# Substitutions in a minibinder against a bacterial four-helix bundle

The surface covered by the binder was a largely helical part of a bacterial four-helix bundle protein, where nonpolar side chains lay among threonines, histidines and charged residues. The binder was a minibinder of 63 residues. All structures and binding effects described here were computed, and none was measured.

Target sequence: MGWDEVKGYRDLVVWQRAMDLVPAVYAVARALPKEETYALGDQLRRAVVSIPANIAEGQARQHRKEFLQYLAIAKGSLAELTTLLLVVERIGYMSAETLAPARIALSRVASPLHGLITTLRHRTPEPQNPKTQKTQKTHKNLE

Starting binder sequence: MKSIKEVVGDVPGLKLALEMYQSGEAPADDAEAFIKDYAKVFKDDEEVQKRAKAALKWLEESQ

Co-folded model of the target and the binder:
């Protein structure tokens, strides 16, 4: 099955890192006891897949306010994932050392994602600015 | 080397990224990732594009 490249969100480094986080967390889920496959394992898998999915969804909507909304959802999934990894450690399924690769991959998403969210919240007041042009008023793109 | 303020002016996301790198709070890879993504989000902002290029060059030279 071939699909054309979708360029927008795939060019974002934060999305690429979120995609790299997925196999790291799936390895954690796979290493859990079998009775956890549809308990903690399922929660881990859902949380980690939600992160790149929401980054992609927000970018695809082409509106900065909606992008911010979906980035905030992805940040919530990062917080959920962080907590789930703590649960895995606290009940003794895995040590901090065993979880370190997943936590490192998680932090590499969290840092640039937080930066984008913070900046978009405080800076979105003005992209510019065609309004200083005198006669270019055609609204041919629907805005 | 030029100061961070000289390189990125008043573009606050770029200033933060370089300051976090300079303080050791963020590795260069994280600063670079944010600067690249910030420029992509604001691709129609000429000042952001100019300052992001300068920030990436500054970051490369600082290593």
């Amino acid at each position: 099955m071939g699909w054309d490249e979708v360029k927008g969100y795939r060019d974002l480094v934060v999305w690429q890192r979120a995609m790299d986080l997925v196999p790291a967390v799936y390895a954690v889920a796979r290493a859990l006891p079998k009775e956890e496959t549809y308990a903690l394992g399922d929660q881990l898998r859902r949380a980690v897949v939600s992160i790149p999915a929401n980054i992609a969804e927000g970018q695809a909507r082409q509106h900065r306010k909606e992008f911010l909304q979906y980035l905030a959802i992805a940040k919530g999934s990062l917080a959920e994932l962080t907590t789930l990894l703590l649960v895995v450690e606290r009940i003794g399924y895995m040590s901090a050392e065993t979880l370190a690769p997943a936590r490192i991959a998680l932090s590499r998403v969290a840092s640039p994602l937080h930066g984008l969210i913070t900046t978009l919240r405080h800076r979105t007041p003005e992209p510019q600015n065609p309004k200083t042009q005198k006669t270019q008023k055609t609204h041919k793109n629907l805005e | 080397m030029k100061s961070i303020k000289e390189v990125v002016g008043d573009v606050p996301g770029l200033k933060l990224a370089l300051e976090m790198y300079q303080s050791g709070e963020a590795p260069a890879d994280d600063a670079e990732a944010f600067i690249k993504d910030y420029a992509k989000v604001f691709k129609d902002d000429e000042e952001v594009q100019k300052r992001a290029k300068a920030a990436l060059k500054w970051l490369e030279e600082s290593q």

Each mutant was made from, and compared with, the best design up to that point, called the parent. Substitutions always refer to the binder.

## A33V

A33V, in helix 3, was predicted to be damaging. Neither the starting design nor this mutant could be placed reliably on the target, so contacts offered no explanation.

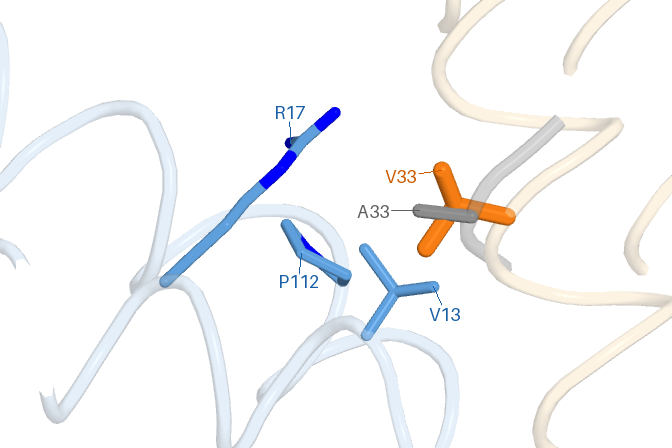
A33V with target Val13, Arg17 and Pro112, showing the old side chain in gray, the new one in orange and target residues in blue. The close-ups each come from a single predicted structure, whose polar contacts are dashed; some don't hold up in repeat predictions, and the text doesn't count them.

## D37P and K40R

The combination of D37P and K40R was computed to be unfavorable. The binding arrangement remained uncertain. Proline may have disturbed helix 3, but its effect could not be separated from that of the arginine.

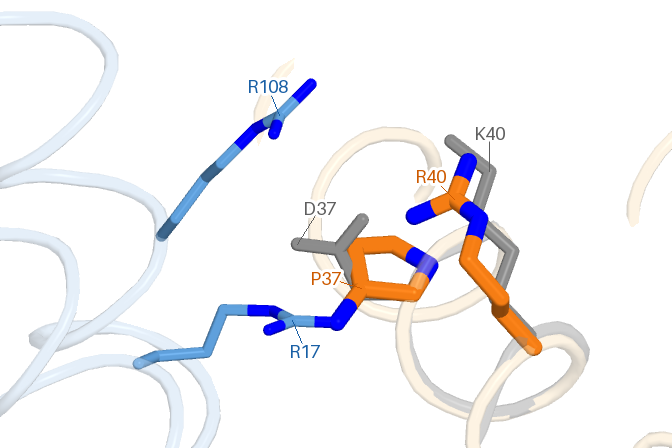
D37P and K40R with target Arg17 and Arg108, the parent overlaid on the mutant's pose.

## Y38D

Y38D was predicted to be tolerated, bringing no real change, and the parent was retained. With neither design convincingly docked, this said little about what the target preferred at this helix 3 position.

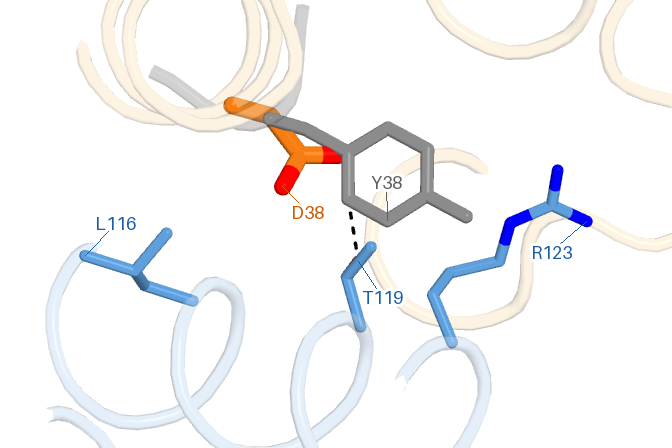
Y38D with target Leu116, Thr119 and Arg123.

## D37Y and Y38S

Together, D37Y and Y38S were predicted to be damaging. They effectively moved a tyrosine one place along helix 3, but no dependable interface emerged to explain the result.

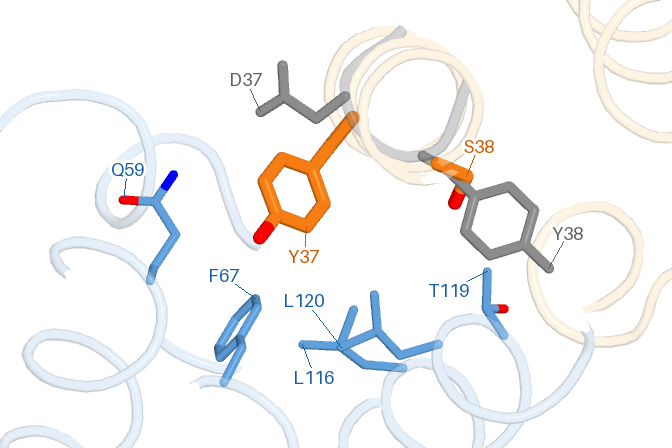
D37Y and Y38S with target Gln59, Phe67, Leu116, Thr119 and Leu120, the parent overlaid on the mutant's pose.

## D30S and Y38W

The mutant carrying D30S and Y38W was computed to be unfavorable. Helix 3 lost a charge and gained a larger ring, while its position on the target stayed unresolved.

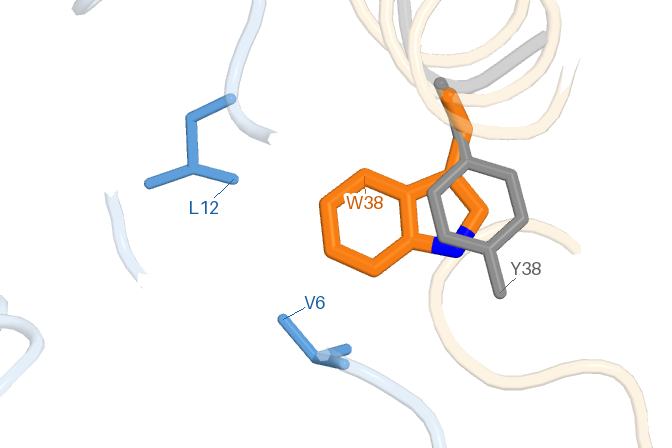
Y38W with target Val6 and Leu12, the parent overlaid on the mutant's pose.

## D37I and F42Y

Pairing D37I in helix 3 with F42Y in the following loop was predicted to be damaging. Again there were no trustworthy contacts to interpret.

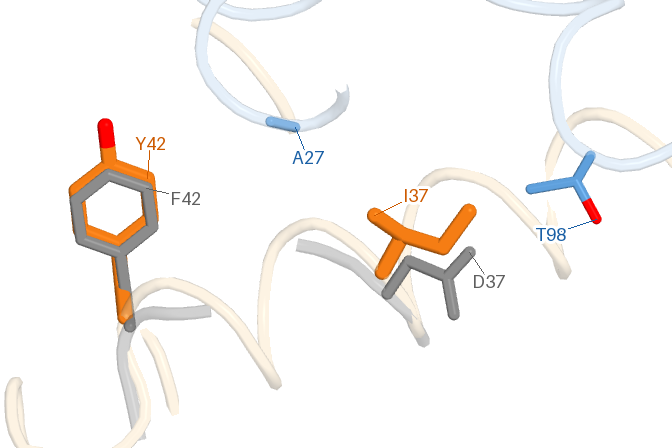
D37I and F42Y with target Ala27 and Thr98, the parent overlaid on the mutant's pose.

## D37Q and K40L

D37Q with K40L was computed to be unfavorable, leaving the starting design as the parent. Removing these opposite charges from helix 3 produced no well-defined complex, and the cause of the decline was unclear.

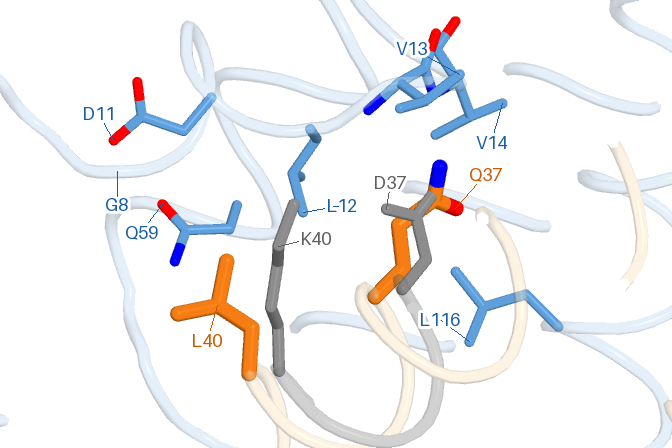
D37Q and K40L with target Asp11, Leu12, Val13, Val14 and Leu116.

## V41L and F42N

V41L and F42N were jointly predicted to be advantageous, and both were carried forward. The binder now had a defined placement, with Leu41 of helix 3 resting against target Leu12, Phe67 and Leu116. Asn42, in the adjoining loop, made no persistent target contact.

Leucine reaches farther than valine and suits a helix better, so it plausibly fitted this hydrophobic patch well. Removing Phe42 could also have mattered, and neither substitution was tested alone.

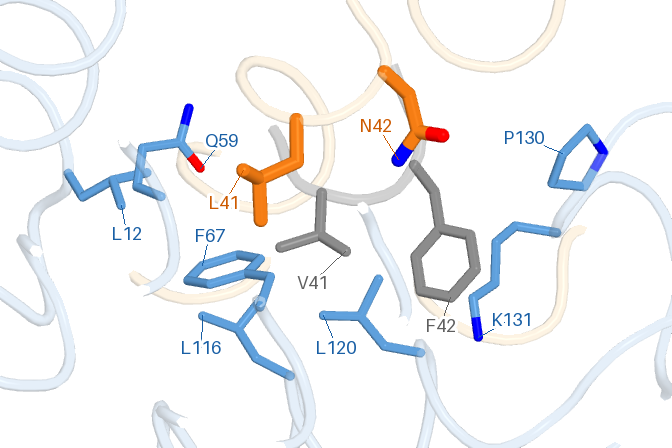
V41L and F42N with target Leu12, Gln59, Phe67, Leu116 and Leu120.

## L16Q and S23A

The helix 2 substitutions L16Q and S23A were computed to be favorable, and this mutant became the parent. Binder Leu16 had grazed target Thr118 and Thr119, whereas Gln16 brushed only Thr118. Position 23 had no lasting contact before or after.

The binder also shifted, bringing its Ala33 and Phe34 against target Pro112. The benefit may therefore have come from repositioning, away from the substituted side chains.

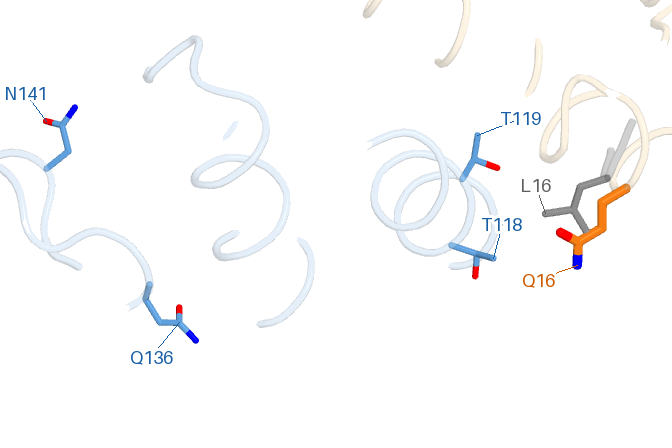
L16Q with target Thr118, Thr119, Gln136 and Asn141.

## L41S and Q49R

L41S with Q49R was predicted to be severely damaging and was discarded. In the parent, Leu41 had lain against target Leu12, Phe67 and Leu116, while Gln49 in helix 4 had no stable target partner. The mutant could no longer be placed with confidence. A small polar serine is a poor cover for a hydrophobic patch, making L41S the likelier cause, though it was not isolated.

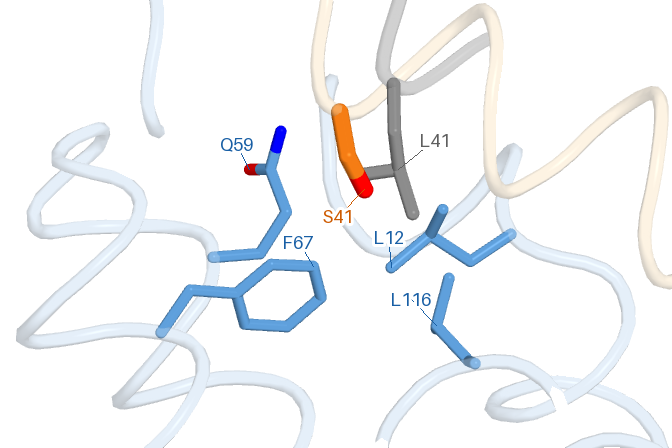
L41S with target Leu12, Gln59, Phe67 and Leu116.

## A17M and F34V

Introduced together, A17M and F34V were predicted to be advantageous, and both were kept. In helix 2, Met17 lightly touched target Thr119, where alanine had made no consistent contact. In helix 3, Phe34 had spanned target Pro112, Gly115, Leu116 and Thr119, and Val34 retained only Pro112 and Gly115.

Elsewhere, binder Gln16 gained a hydrogen bond to target His122, and binder Asp29 a salt bridge to target Arg17. Binder Asp30 replaced Ala33 against target Pro112. The smaller valine may have let neighboring groups settle closer, although the credit belonged to the pair.

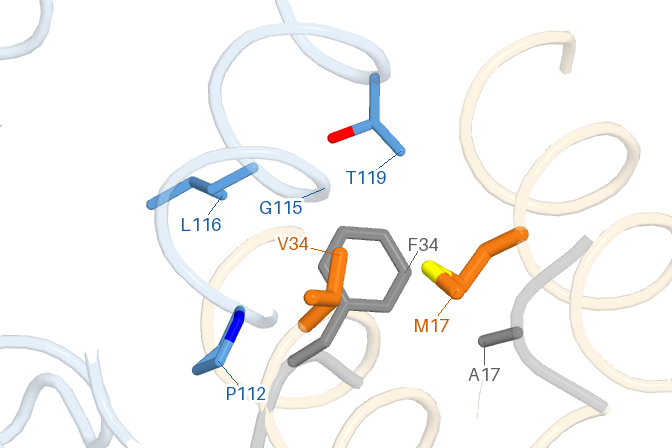
F34V and A17M with target Pro112, Gly115, Leu116 and Thr119.

## D37E and D44N

D37E plus D44N was computed to be strongly unfavorable, so the parent stood. Binder Asp37 had nestled against target Leu12, Val13 and Leu116 and hydrogen-bonded to the backbone of Val13 and Val14. Binder Asp44, in a loop, had no regular target contact. The mutant lost its defined placement.

Glutamate preserves the charge but adds a methylene group. Because hydrogen bonds to a backbone demand precise geometry, that extra length was a plausible cause, though D44N could have contributed.

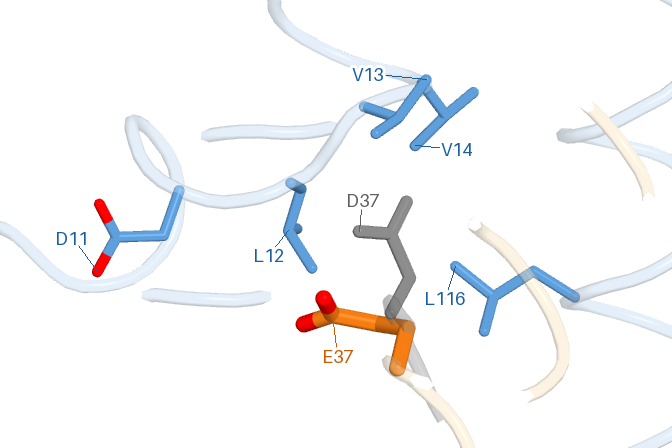
D37E with target Asp11, Leu12, Val13, Val14 and Leu116.

## A26K

On its own, A26K was predicted to be advantageous and was adopted. Ala26, in the loop before helix 3, had not steadily engaged the target. Lysine hydrogen-bonded to the side chain and backbone of target Ser111, suggesting that its length and polar tip were useful here.

Binder Met17 also gained packing against target Gly115, and binder Asn42 exchanged a hydrogen bond with target Arg123 for one with Arg64.

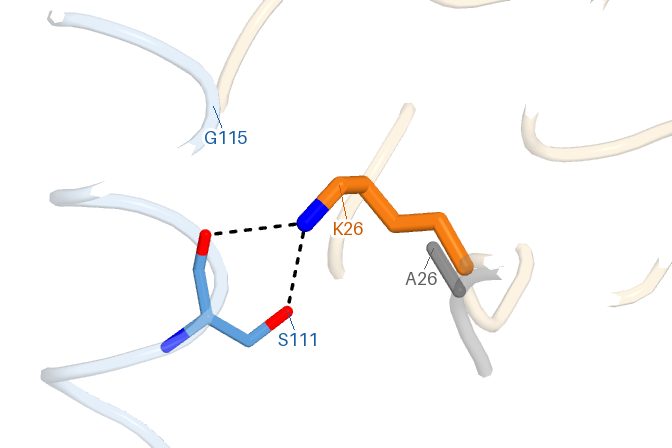
A26K with target Ser111 and Gly115.

## Y38N

Y38N was predicted to be highly damaging and was dropped. Binder Tyr38 had covered target Thr119 and Leu120, but asparagine reached only Thr119. The hydrogen bond from binder Asn42 moved back from target Arg64 to Arg123.

Losing the ring's broad packing surface probably explained the cost. The earlier tolerance of Y38D was compatible with this reading, since that parent had no established interface to lose.

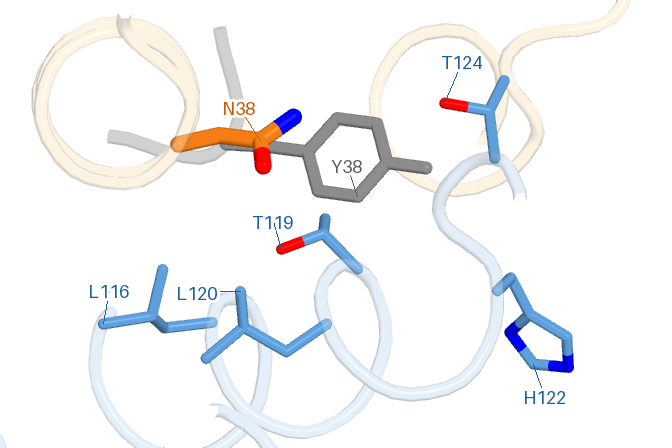
Y38N with target Leu116, Thr119, Leu120, His122 and Thr124.

## P12K

The helix 2 substitution P12K was computed to be favorable and passed into the parent. Binder Pro12 had packed against target His122, while lysine only skimmed His122 and Thr124. Binder Lys26 gave up its hydrogen bonds to target Ser111 and bonded to His114 instead. These contacts did not clearly explain the improvement.

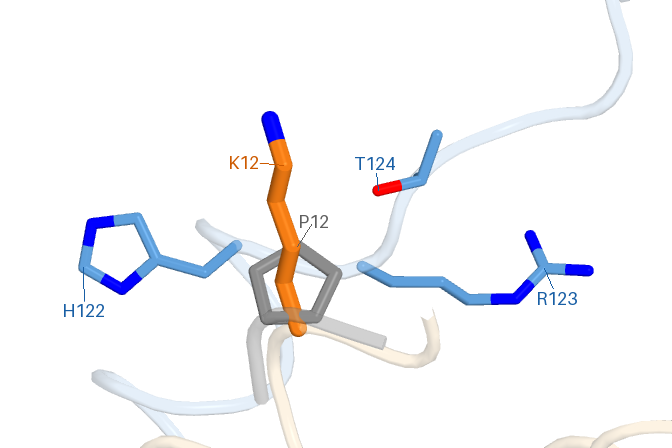
P12K with target His122, Arg123 and Thr124.

## K26I and Y38R

Combining K26I with Y38R was computed to be unfavorable, and neither was retained. Binder Ile26 lost the lysine's hydrogen bond to target His114 and scarcely reached Ser111. Binder Tyr38 had contacted target Thr119, Leu120 and Arg123. Arginine instead lay along Leu116, Thr119, Leu120 and Glu143, with a hydrogen bond to the Thr119 backbone.

Binder Lys36 gained packing against target Val13, but binder Gln16 lost its packing with target Thr118, as did binder Asp37 and Leu41 with target Leu116. The new contacts may have come at the expense of better ones, and either substitution could have been responsible.

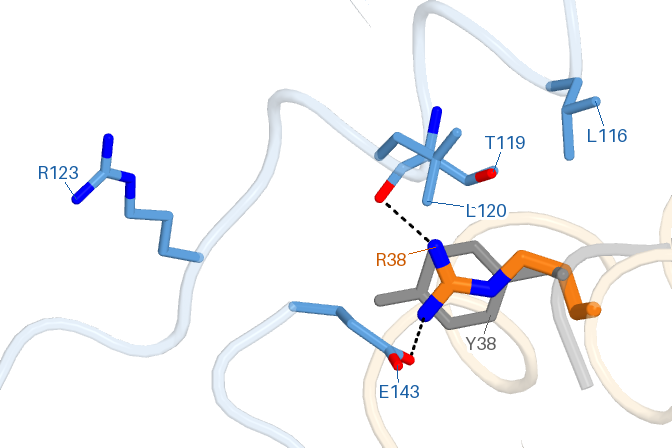
Y38R with target Leu116, Thr119, Leu120, Arg123 and Glu143.

## D37I

D37I alone was predicted to be severely damaging and was rejected. The mutant had no reliable placement. Isoleucine might seem suited to target Leu12, Val13 and Leu116, but its side chain cannot replace the aspartate's hydrogen bonds to the backbone of Val13 and Val14. This suggested that the site needed a hydrogen-bond acceptor despite its nonpolar surroundings.

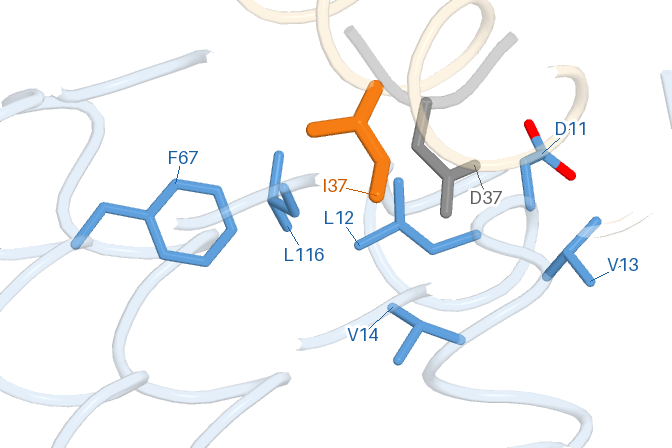
D37I with target Asp11, Leu12, Val13, Val14, Phe67 and Leu116.

## The final design and the target's preferences

The best design was the mutant obtained on adding P12K. It carried P12K, L16Q, A17M, S23A, A26K, F34V, V41L and F42N, and was computed to be far more favorable than the start, with a confidently predicted interface.

Final binder sequence: MKSIKEVVGDVKGLKQMLEMYQAGEKPADDAEAVIKDYAKLNKDDEEVQKRAKAALKWLEESQ

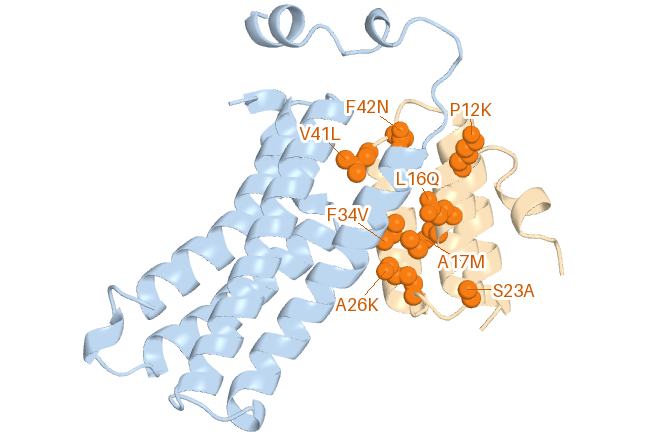
The final complex, with the target in pale blue, the binder in pale orange and side chains that differ from the start as orange spheres.

The predictions favored an interface built on binder helix 3. Leu41 supplied a hydrophobic side chain for target Leu12, Phe67 and Leu116. Binder Asp37 offered a short hydrogen-bond acceptor to the backbone of target Val13 and Val14, and binder Tyr38 laid an aromatic ring across target Thr119, Leu120 and Arg123. A compact binder Val34 against target Pro112, Gly115 and Leu116 was favored in combination with binder Met17 against target Gly115 and Thr119.

Around this core, the modelled partners were polar. Binder Gln16 hydrogen-bonded to target His122, and the long binder Lys26 to target His114. Target arginines were met by the binder's acidic or amide groups: Arg17 by Asp29 and Asp30, Arg108 by Asp29, Arg64 by Asn42, and Arg123 by Asn42 and Asp45. Binder Lys40 reached the backbone of target Asp11. Most of these contacts were not tested individually.

Once the interface had formed, the predictions argued most directly against a nonpolar replacement for Asp37 or a small polar replacement for Tyr38. With less certainty, because the substitutions came in pairs, they also disfavored lengthening Asp37 to glutamate, reducing Leu41 to serine, and combining isoleucine at position 26 with arginine at position 38.